The target is a HEAT repeat domain-containing protein from Anaerolineaceae.

Target sequence: MNIMLKKLAGGDLRSIGNSDEIVKIILKNTGDFKHLFEGLYSADPVIRMRSADAIEKITQTRPDLLYHYKNEILDLATKTEQKEMRWHFAQIMPRLDLAEHERKHAFHIIEGYLNSQSAIVQACSLECLYDLGEKDAVLREKAIDYLQQGLESNYKAVQARSRKILSKNDVK

Starting minibinder sequence: LPPPDSANRRELRLHVDLMADAAEVQGELKLEDHEEQIRPLLRFFSREEIEAAVDRELARRRAAR

Folding the sequences together gives this model.
């Protein structure tokens, strides 16, 4: 029985609502990461969302754990319509070690997220496009154009995030 | 309504991070400027809680400078 999925299924939402416990467990025993990843395929949208949240937190410090899951992440990111999954994939995608053709594919997927009504999806996606474009002049030009459009967003917070990201333009 | 779970708290944190960016540009938090953005959060968090969370994030950013 996958204890990670059982915790994420949430008989005690307050007890397992603290994804820091799950993160700590996986960081001590990274062989268990595969069980958490299985949660992204759950028929239960709550389990999918909680799995993605834990994975995002873990991969902030251990992006290498995504090494074997590039194709699965790209496929899931293409297929999902769940906003919570989209914003987590937008945060995770730049952490993948992508070849040039994979980076172009990922960029195209995340472009589709810009039509979301969620301010979080929009902001995370703009930042993702910028990060994916860091090593490709064509993608960088497209990302900058999307960020300039973000300065005209209906969400003032997305306008501000776009400005913040554009200000990083000279940093590397 | 059920209590917030880990994913709801993560969503709040993401909105707070965005609104803090806007507050830094404007020099103050005007929560009314973000009504469309925060509407889904109000199922789980009061306006006072959201505002306090943004204020805490702004204070954290000032301390980190």
């Amino acid at each position: 029985m996958n204890i990670m999925l059982k915790k994420l299924a949430g008989g005690d939402l307050r007890s397992i609502g603290n994804s820091d416990e799950i993160v700590k467990i996986i960081l001590k025993n990274t062989g268990d990461f595969k069980h958490l990843f299985e949660g992204l395929y759950s028929a239960d949208p709550v389990i999918r969302m909680r799995s993605a949240d834990a994975i995002e937190k873990i991969t902030q410090t251990r992006p290498d754990l995504l090494y074997h899951y590039k194709n699965e992440i790209l496929d899931l990111a293409t297929k999902t319509e769940q906003k919570e999954m989209r914003w987590h994939f937008a945060q995770i995608m730049p952490r993948l070690d992508l070849a040039e053709h994979e980076r172009k594919h990922a960029f195209h997927i995340i472009e589709g997220y810009l039509n979301s009504q969620s301010a979080i999806v929009q902001a995370c996606s703009l930042e993702c496009l910028y990060d994916l474009g860091e090593k490709d002049a064509v993608l960088r030009e497209k990302a900058i154009d999307y960020l300039q459009q973000g300065l005209e967003s209906n969400y003032k917070a997305v306008q501000a995030r776009s400005r913040k990201i554009l200000s990083k333009n000279d940093v590397k | 309504l059920p209590p917030p779970d880990s994913a709801n708290r993560r969503e709040l944190r993401l909105h707070v991070d965005l609104m803090a960016d806007a507050a830094e540009v404007q020099g103050e938090l005007k929560l009314e400027d973000h009504e469309e953005q925060i509407r889904p959060l109000l199922r789980f968090f009061s306006r006072e809680e959201i505002e306090a969370a943004v204020d805490r994030e702004l204070a954290r950013r000032r301390a980190a400078r």

All structures and binding outcomes described here are computational predictions, not measurements.

## Mutant 1: Asp21Glu and Glu36Thr

Were the binder to take on Asp21Glu and Glu36Thr, the predicted result would be essentially unchanged binding. On binder helix 1, the longer Glu21 preserves the salt bridges to target Arg161 and Lys164, suggesting that charge matters more than length. On helix 2, Thr36 only grazes target Tyr155, against which the glutamate rests. The starting design remains the incumbent, the best design so far.

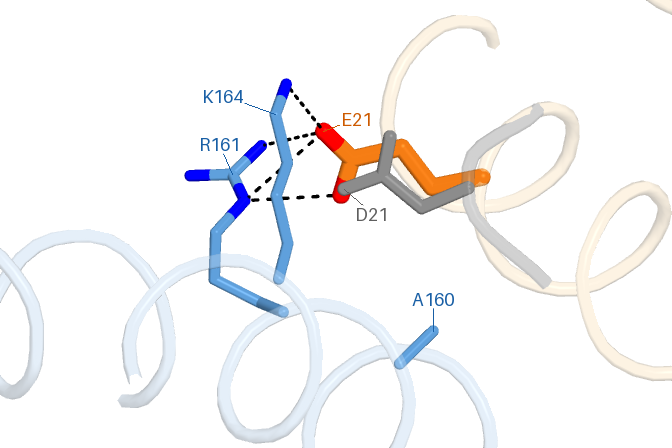
Asp21Glu, with the old side chain in gray, the new one in orange and target Ala160, Arg161 and Lys164 in blue. Here and below, any dashes link polar atoms that lie close in one sampled model; the discussion ignores those that don't recur across predictions.

## Mutant 2: His34Ile

His34Ile is predicted to be highly detrimental relative to the incumbent. The histidine, on helix 2, lies against target Lys156 and Ala157, whereas isoleucine merely brushes Lys156. Binder Gln37 also loses contact with target Ala119. A flat ring may fit this surface better than a branched chain.

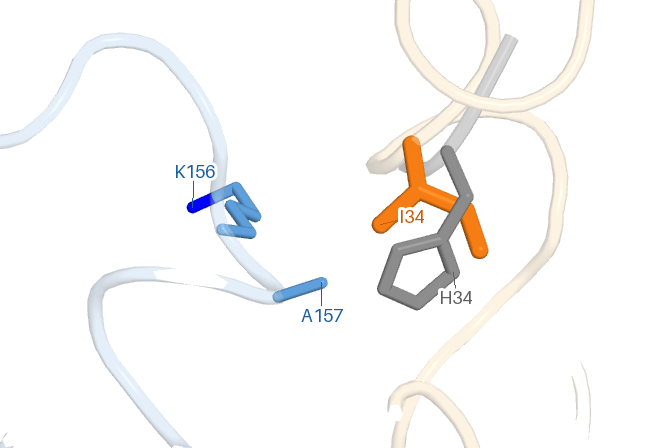
His34Ile beside target Lys156 and Ala157.

## Mutant 3: Arg10Val and Leu18His

Once Arg10Val and Leu18His are made, the binder is expected to grip far more loosely than the incumbent. On helix 1, Arg10 forms salt bridges with target Asp53 and Glu56, while Leu18 nestles against target Ala119, Ile120, Ala123 and Arg161. The mutant yields no reliable bound structure. Removing a charge and placing a polar ring in a largely nonpolar site could each be responsible.

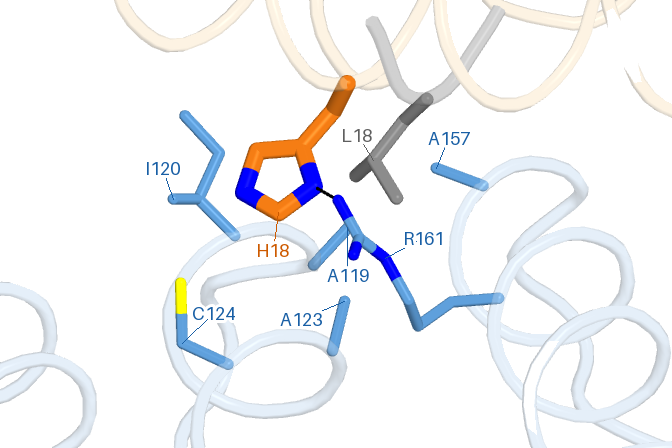
Leu18His among target Ala119, Ile120, Ala123 and Arg161.

## Mutant 4: Leu18Ile

The Leu18Ile mutant is compared with the incumbent, and its computed binding is about equivalent. Isoleucine retains target Ala119, Ile120 and Ala123 as neighbors and exchanges Arg161 for Ala157. The site apparently accepts either branching pattern at this size and hydrophobicity. Leucine stays.

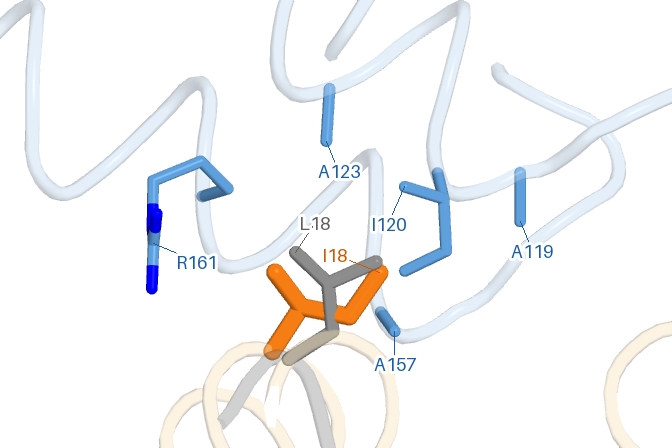
Leu18Ile with target Ala119, Ile120, Ala123, Ala157 and Arg161.

## Mutant 5: Ser6Leu and Arg9Asn

With Ser6Leu and Arg9Asn, the predicted result is little change in binding. Neither original helix 1 residue has a lasting contact, and Leu6 gains none. The binder shifts, however: Asn9 meets target Arg14, while binder Ala7 and Arg10 lose their packing against target Met49 and Asp53, respectively. Gains and losses may cancel, and neither mutation is kept.

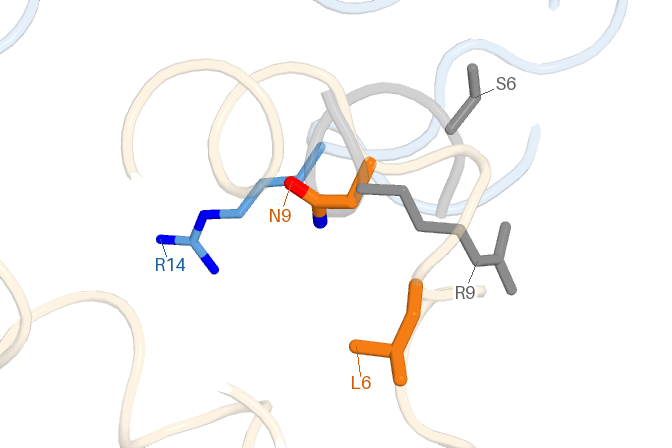
Ser6Leu and Arg9Asn near target Arg14, with the old binder superposed on the new pose.

## Mutant 6: Asn8Gln

Asn8Gln is likely to be neutral for binding. Neither amide at this helix 1 position engages the target consistently, so the extra methylene has little to act on. The incumbent stands.

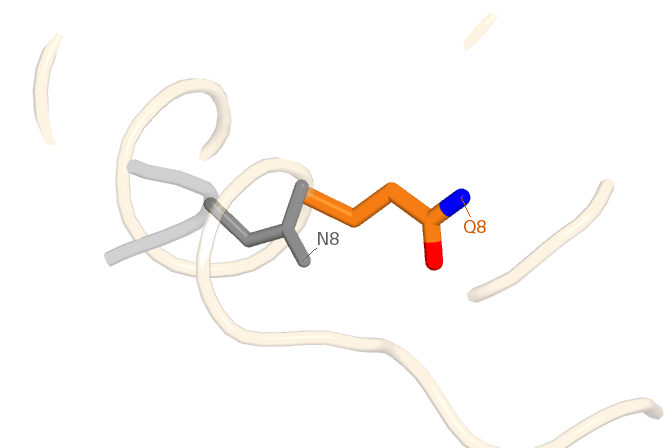
Asn8Gln, with no target residue near enough to be drawn.

## Mutant 7: His15Leu

Once His15Leu is made, the binder is expected to grip more tightly than the incumbent. Direct contact does not explain this, since histidine rests on target Ile120 and leucine scarcely reaches it. Elsewhere on helix 1, Arg10 gains packing against target His88, and Asp21 and Val25 against target Ala160. Leucine favors helical structure and may help the whole helix settle. This mutant becomes the incumbent.

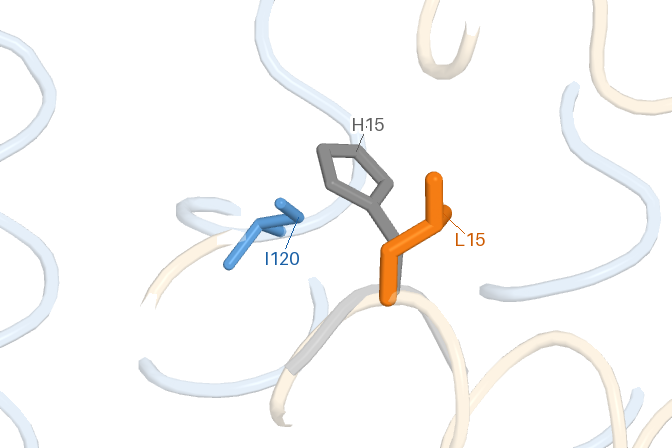
His15Leu beside target Ile120.

## Mutant 8: Leu18Tyr and Asp33Gly

The mutant carrying Leu18Tyr and Asp33Gly is computed to bind far worse than the incumbent. No dependable bound structure emerges. Tyrosine may be too large for the site leucine fills among target Ile120, Ala123, Ala157 and Arg161. Glycine removes a side chain that lies against target Lys156 and may also loosen helix 2, so the effects cannot be separated.

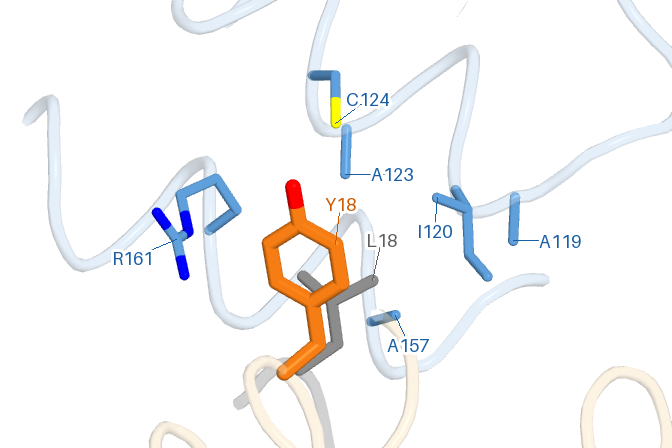
Leu18Tyr among target Ile120, Ala123, Ala157 and Arg161.

## Mutant 9: Gln26Asp

Were the binder to adopt Gln26Asp, predicted binding would stay about the same. On helix 1, aspartate turns a glancing contact with target Lys156 into a salt bridge, while binder Arg61 comes near the like-charged target Arg161. That repulsion, or the cost of stripping water from the new pair, may offset the gain. Glutamine stays.

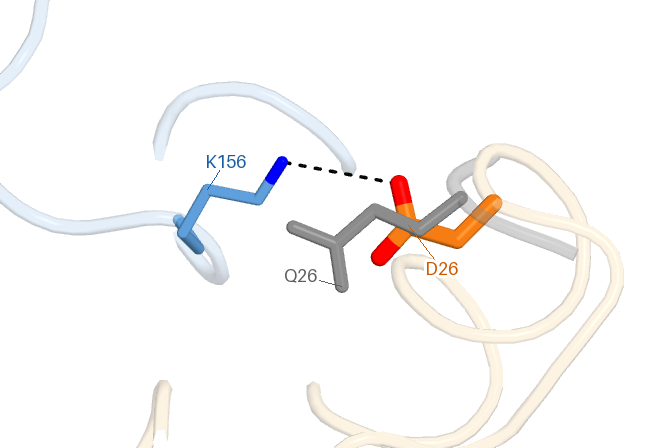
Gln26Asp beside target Lys156.

## Mutant 10: Leu18Asn

Leu18Asn is predicted to be severely detrimental to binding. Asparagine still touches target Ala157 and hydrogen bonds to Arg161, but gives up Ile120 and Ala123. Farther along the helix, binder Arg10 loses its salt bridge to target Asp53. Since isoleucine is tolerated here and the similarly sized asparagine is not, hydrophobic packing appears to be what this position supplies.

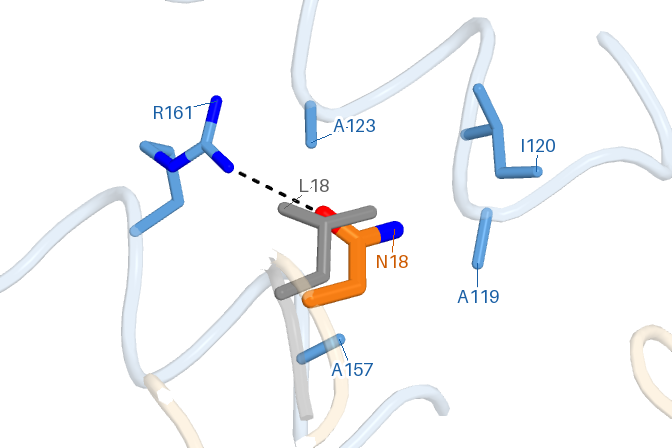
Leu18Asn with target Ile120, Ala123, Ala157 and Arg161.

## Mutant 11: Ala22Arg

Once Ala22Arg is made, the binder is expected to hold the target more loosely. The alanine, on helix 1, lightly touches target Lys156 and Ala160. Arginine packs against both, but brings positive charge close to target Lys156 and Arg163, and binder Val25 loses contact with target Ala160. Repulsion probably outweighs the added packing.

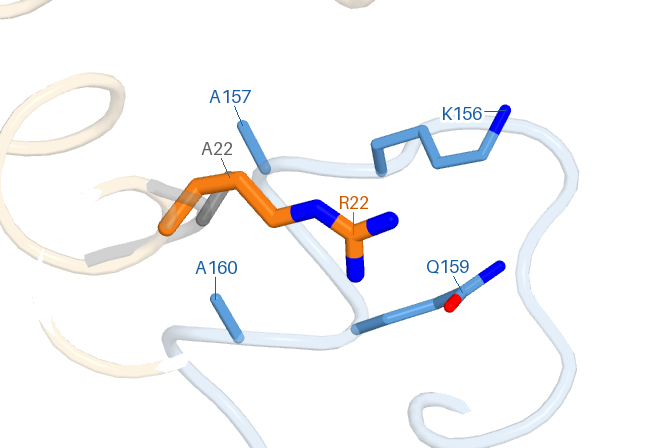
Ala22Arg near target Lys156 and Ala160.

## Mutant 12: Leu14Ser and Val25Asp

The mutant combining Leu14Ser and Val25Asp is judged worse than the incumbent in computed binding. Both mutations lie on helix 1. Leu14 spans target Trp87 and Ile120, whereas serine reaches only Ile120. Asp25 keeps valine's contacts with target Ala160 and Arg163 and adds a salt bridge to the latter. Lost hydrophobic packing is a plausible cause, though neither mutation is tested alone.

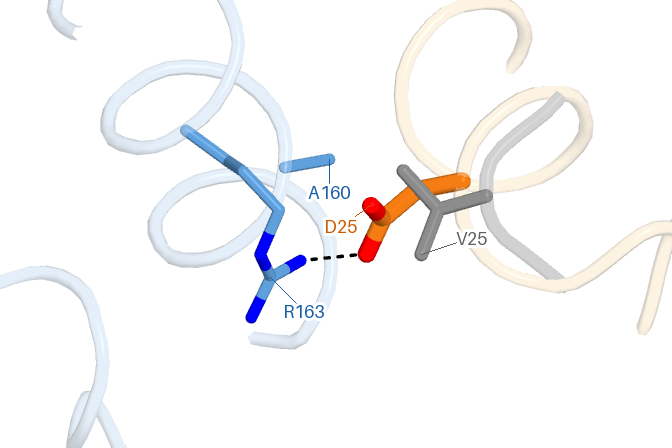
Val25Asp beside target Ala160 and Arg163.

## Mutant 13: Glu11Lys and Asp21Glu

With Glu11Lys and Asp21Glu, the predicted result is a large loss of binding. On helix 1, Glu11 pairs with target Lys83 despite the nearby Glu84. Lysine pairs with Glu84 instead, and binder Arg10 loses its contacts with target His88 and Gln91. Glu21 keeps its salt bridges but leaves target Ala160. Because Asp21Glu is tolerated in mutant 1, the charge reversal is the likelier cause.

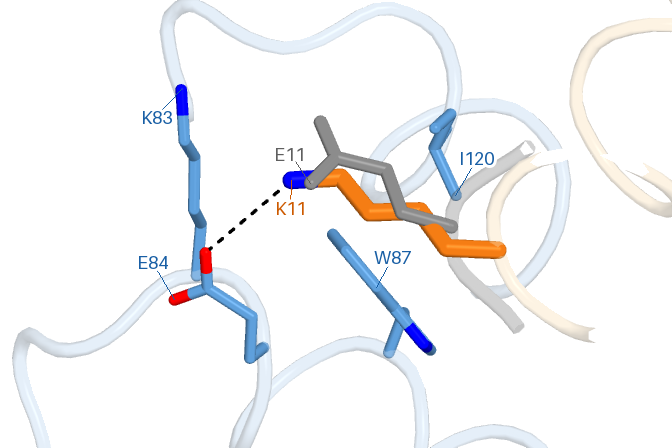
Glu11Lys among target Lys83, Glu84, Trp87 and Ile120.

## Mutant 14: Leu15Trp and Gln37Tyr

Together, Leu15Trp and Gln37Tyr are likely to be very detrimental to binding. Trp15 packs against target Ala119 and Ile120, while Tyr37, on helix 2, trades Ala119 for target Tyr155. Binder Asp21 loses contact with target Ala160. The bulky rings may disturb how the helices sit, but the contacts do not account for so large a decline.

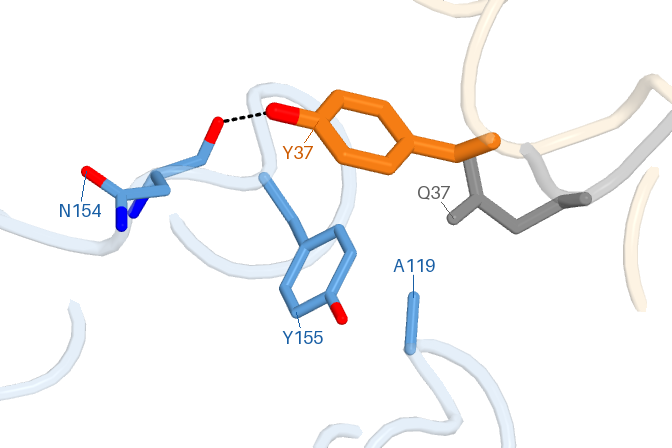
Gln37Tyr near target Ala119 and Tyr155.

## Mutant 15: Asp5Val and Glu36Asp

Once Asp5Val and Glu36Asp are made, the binder is expected to grip about as tightly as the incumbent. Valine, in the N-terminal loop, forfeits a salt bridge to target Arg50, and the shorter Asp36 loses a faint contact with target Tyr155. Both interactions seem dispensable. Neither mutation is carried forward.

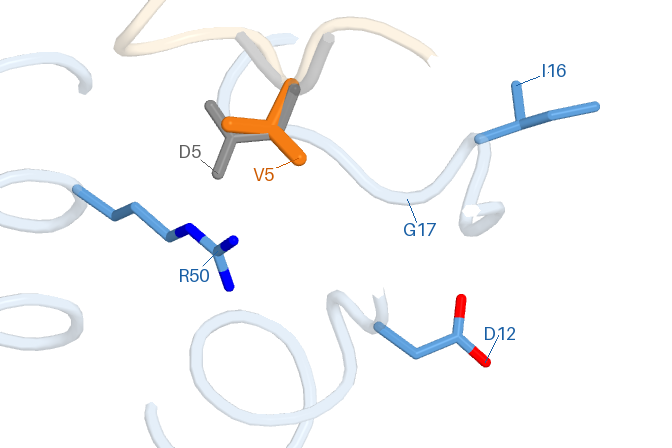
Asp5Val near target Arg50.

## Mutant 16: Leu14Phe

The Leu14Phe mutant is computed to bind worse than the incumbent. Phenylalanine keeps target Trp87 and Ile120 and extends to His88 and Gln91. However, binder Arg10 loses its packing against target His88, and binder Asp21 against target Ala160. The ring may gain its contacts at the expense of the rest of the helix.

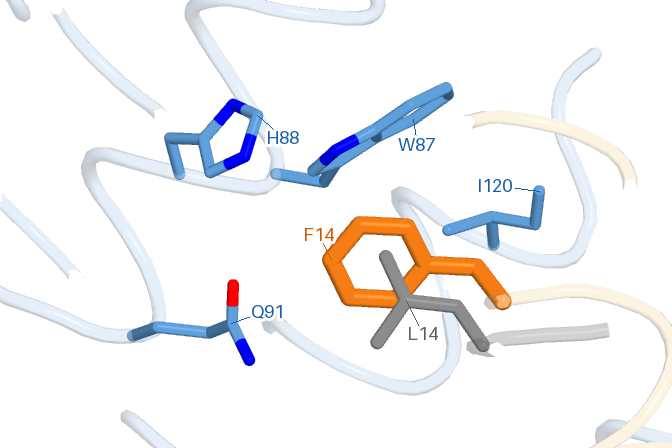
Leu14Phe among target Trp87, His88, Gln91 and Ile120.

## Mutant 17: Glu11Tyr

Were the binder to take on Glu11Tyr, the predicted result would be much weaker binding. Tyrosine lies against target Trp87 and Ile120 but cannot form the salt bridge to Lys83. Binder Arg10 leaves target Glu56, His88 and Gln91 and pairs with target Asp20. As with lysine at position 11, losing the acid appears to unsettle this end of the helix.

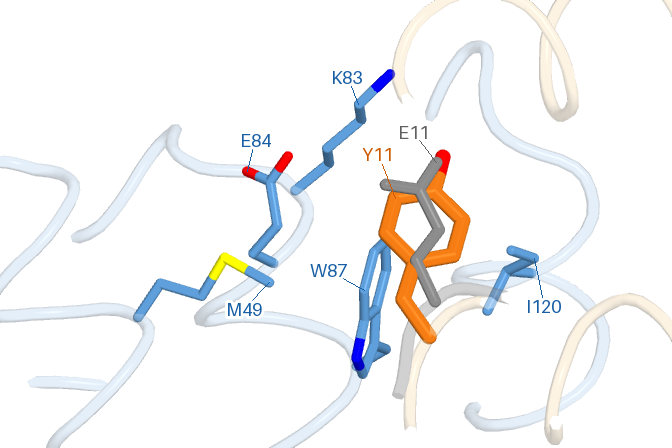
Glu11Tyr near target Lys83, Glu84, Trp87 and Ile120.

## Mutant 18: Arg10Lys and Val25Gln

Arg10Lys and Val25Gln together are predicted to be beneficial for binding. Lys10 maintains the salt bridges to target Asp53 and Glu56 and the hydrogen bond to Gln91, and adds one to His88. Gln25 preserves valine's packing while hydrogen bonding to target Arg163 and the backbone of Ala160. Either mutation, or both, could supply the gain, and this mutant becomes the incumbent.

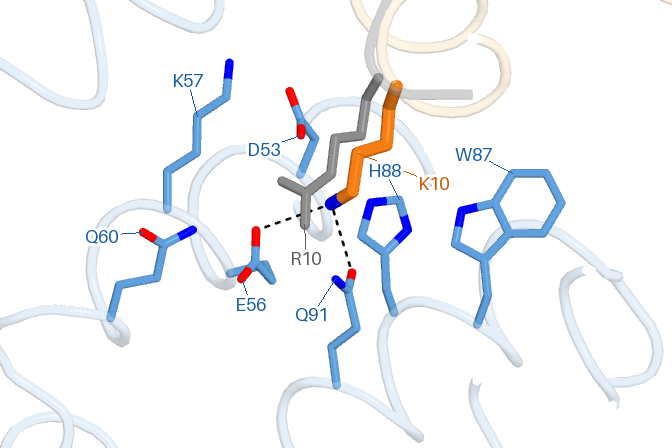
Arg10Lys among target Asp53, Glu56, His88 and Gln91.

## What the target asks of a binder

The best design carries Arg10Lys, His15Leu and Val25Gln. It is predicted to bind far better than the starting design, with a confidently modelled interface.

Final sequence: LPPPDSANRKELRLLVDLMADAAEQQGELKLEDHEEQIRPLLRFFSREEIEAAVDRELARRRAAR

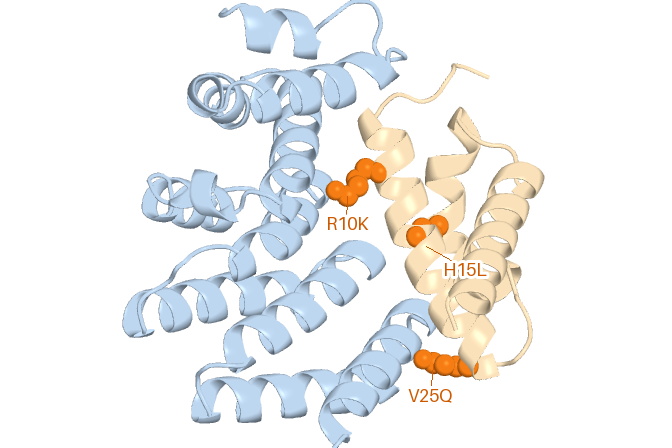
The final complex, with the target in pale blue, the binder in pale orange and the side chains that differ from the start as orange spheres.

The predictions favor an interface carried by binder helix 1, with a hydrophobic center and charged flanks. At the center, position 14 suits leucine against target Trp87 and Ile120, and position 18 suits leucine or isoleucine against target Ile120 and Ala123. Leucine is also preferred to histidine at 15, despite making little contact.

On one flank, the predictions favor a positive residue at binder position 10, facing target Asp53 and Glu56, and glutamate at 11, facing target Lys83. On the other, the best design presents binder Asp17 to target Arg161, binder Asp21 to target Arg161 and Lys164, and binder Gln25 to target Ala160 and Arg163. On helix 2, His34 is worth preserving against target Lys156 and Ala157.

The predictions argue against a polar residue at binder position 18, extra bulk at 14, loss of the acid at 11 and positive charge at 22. An added salt bridge or a larger contact surface is no assurance of improvement, especially when it disturbs contacts elsewhere along the helix.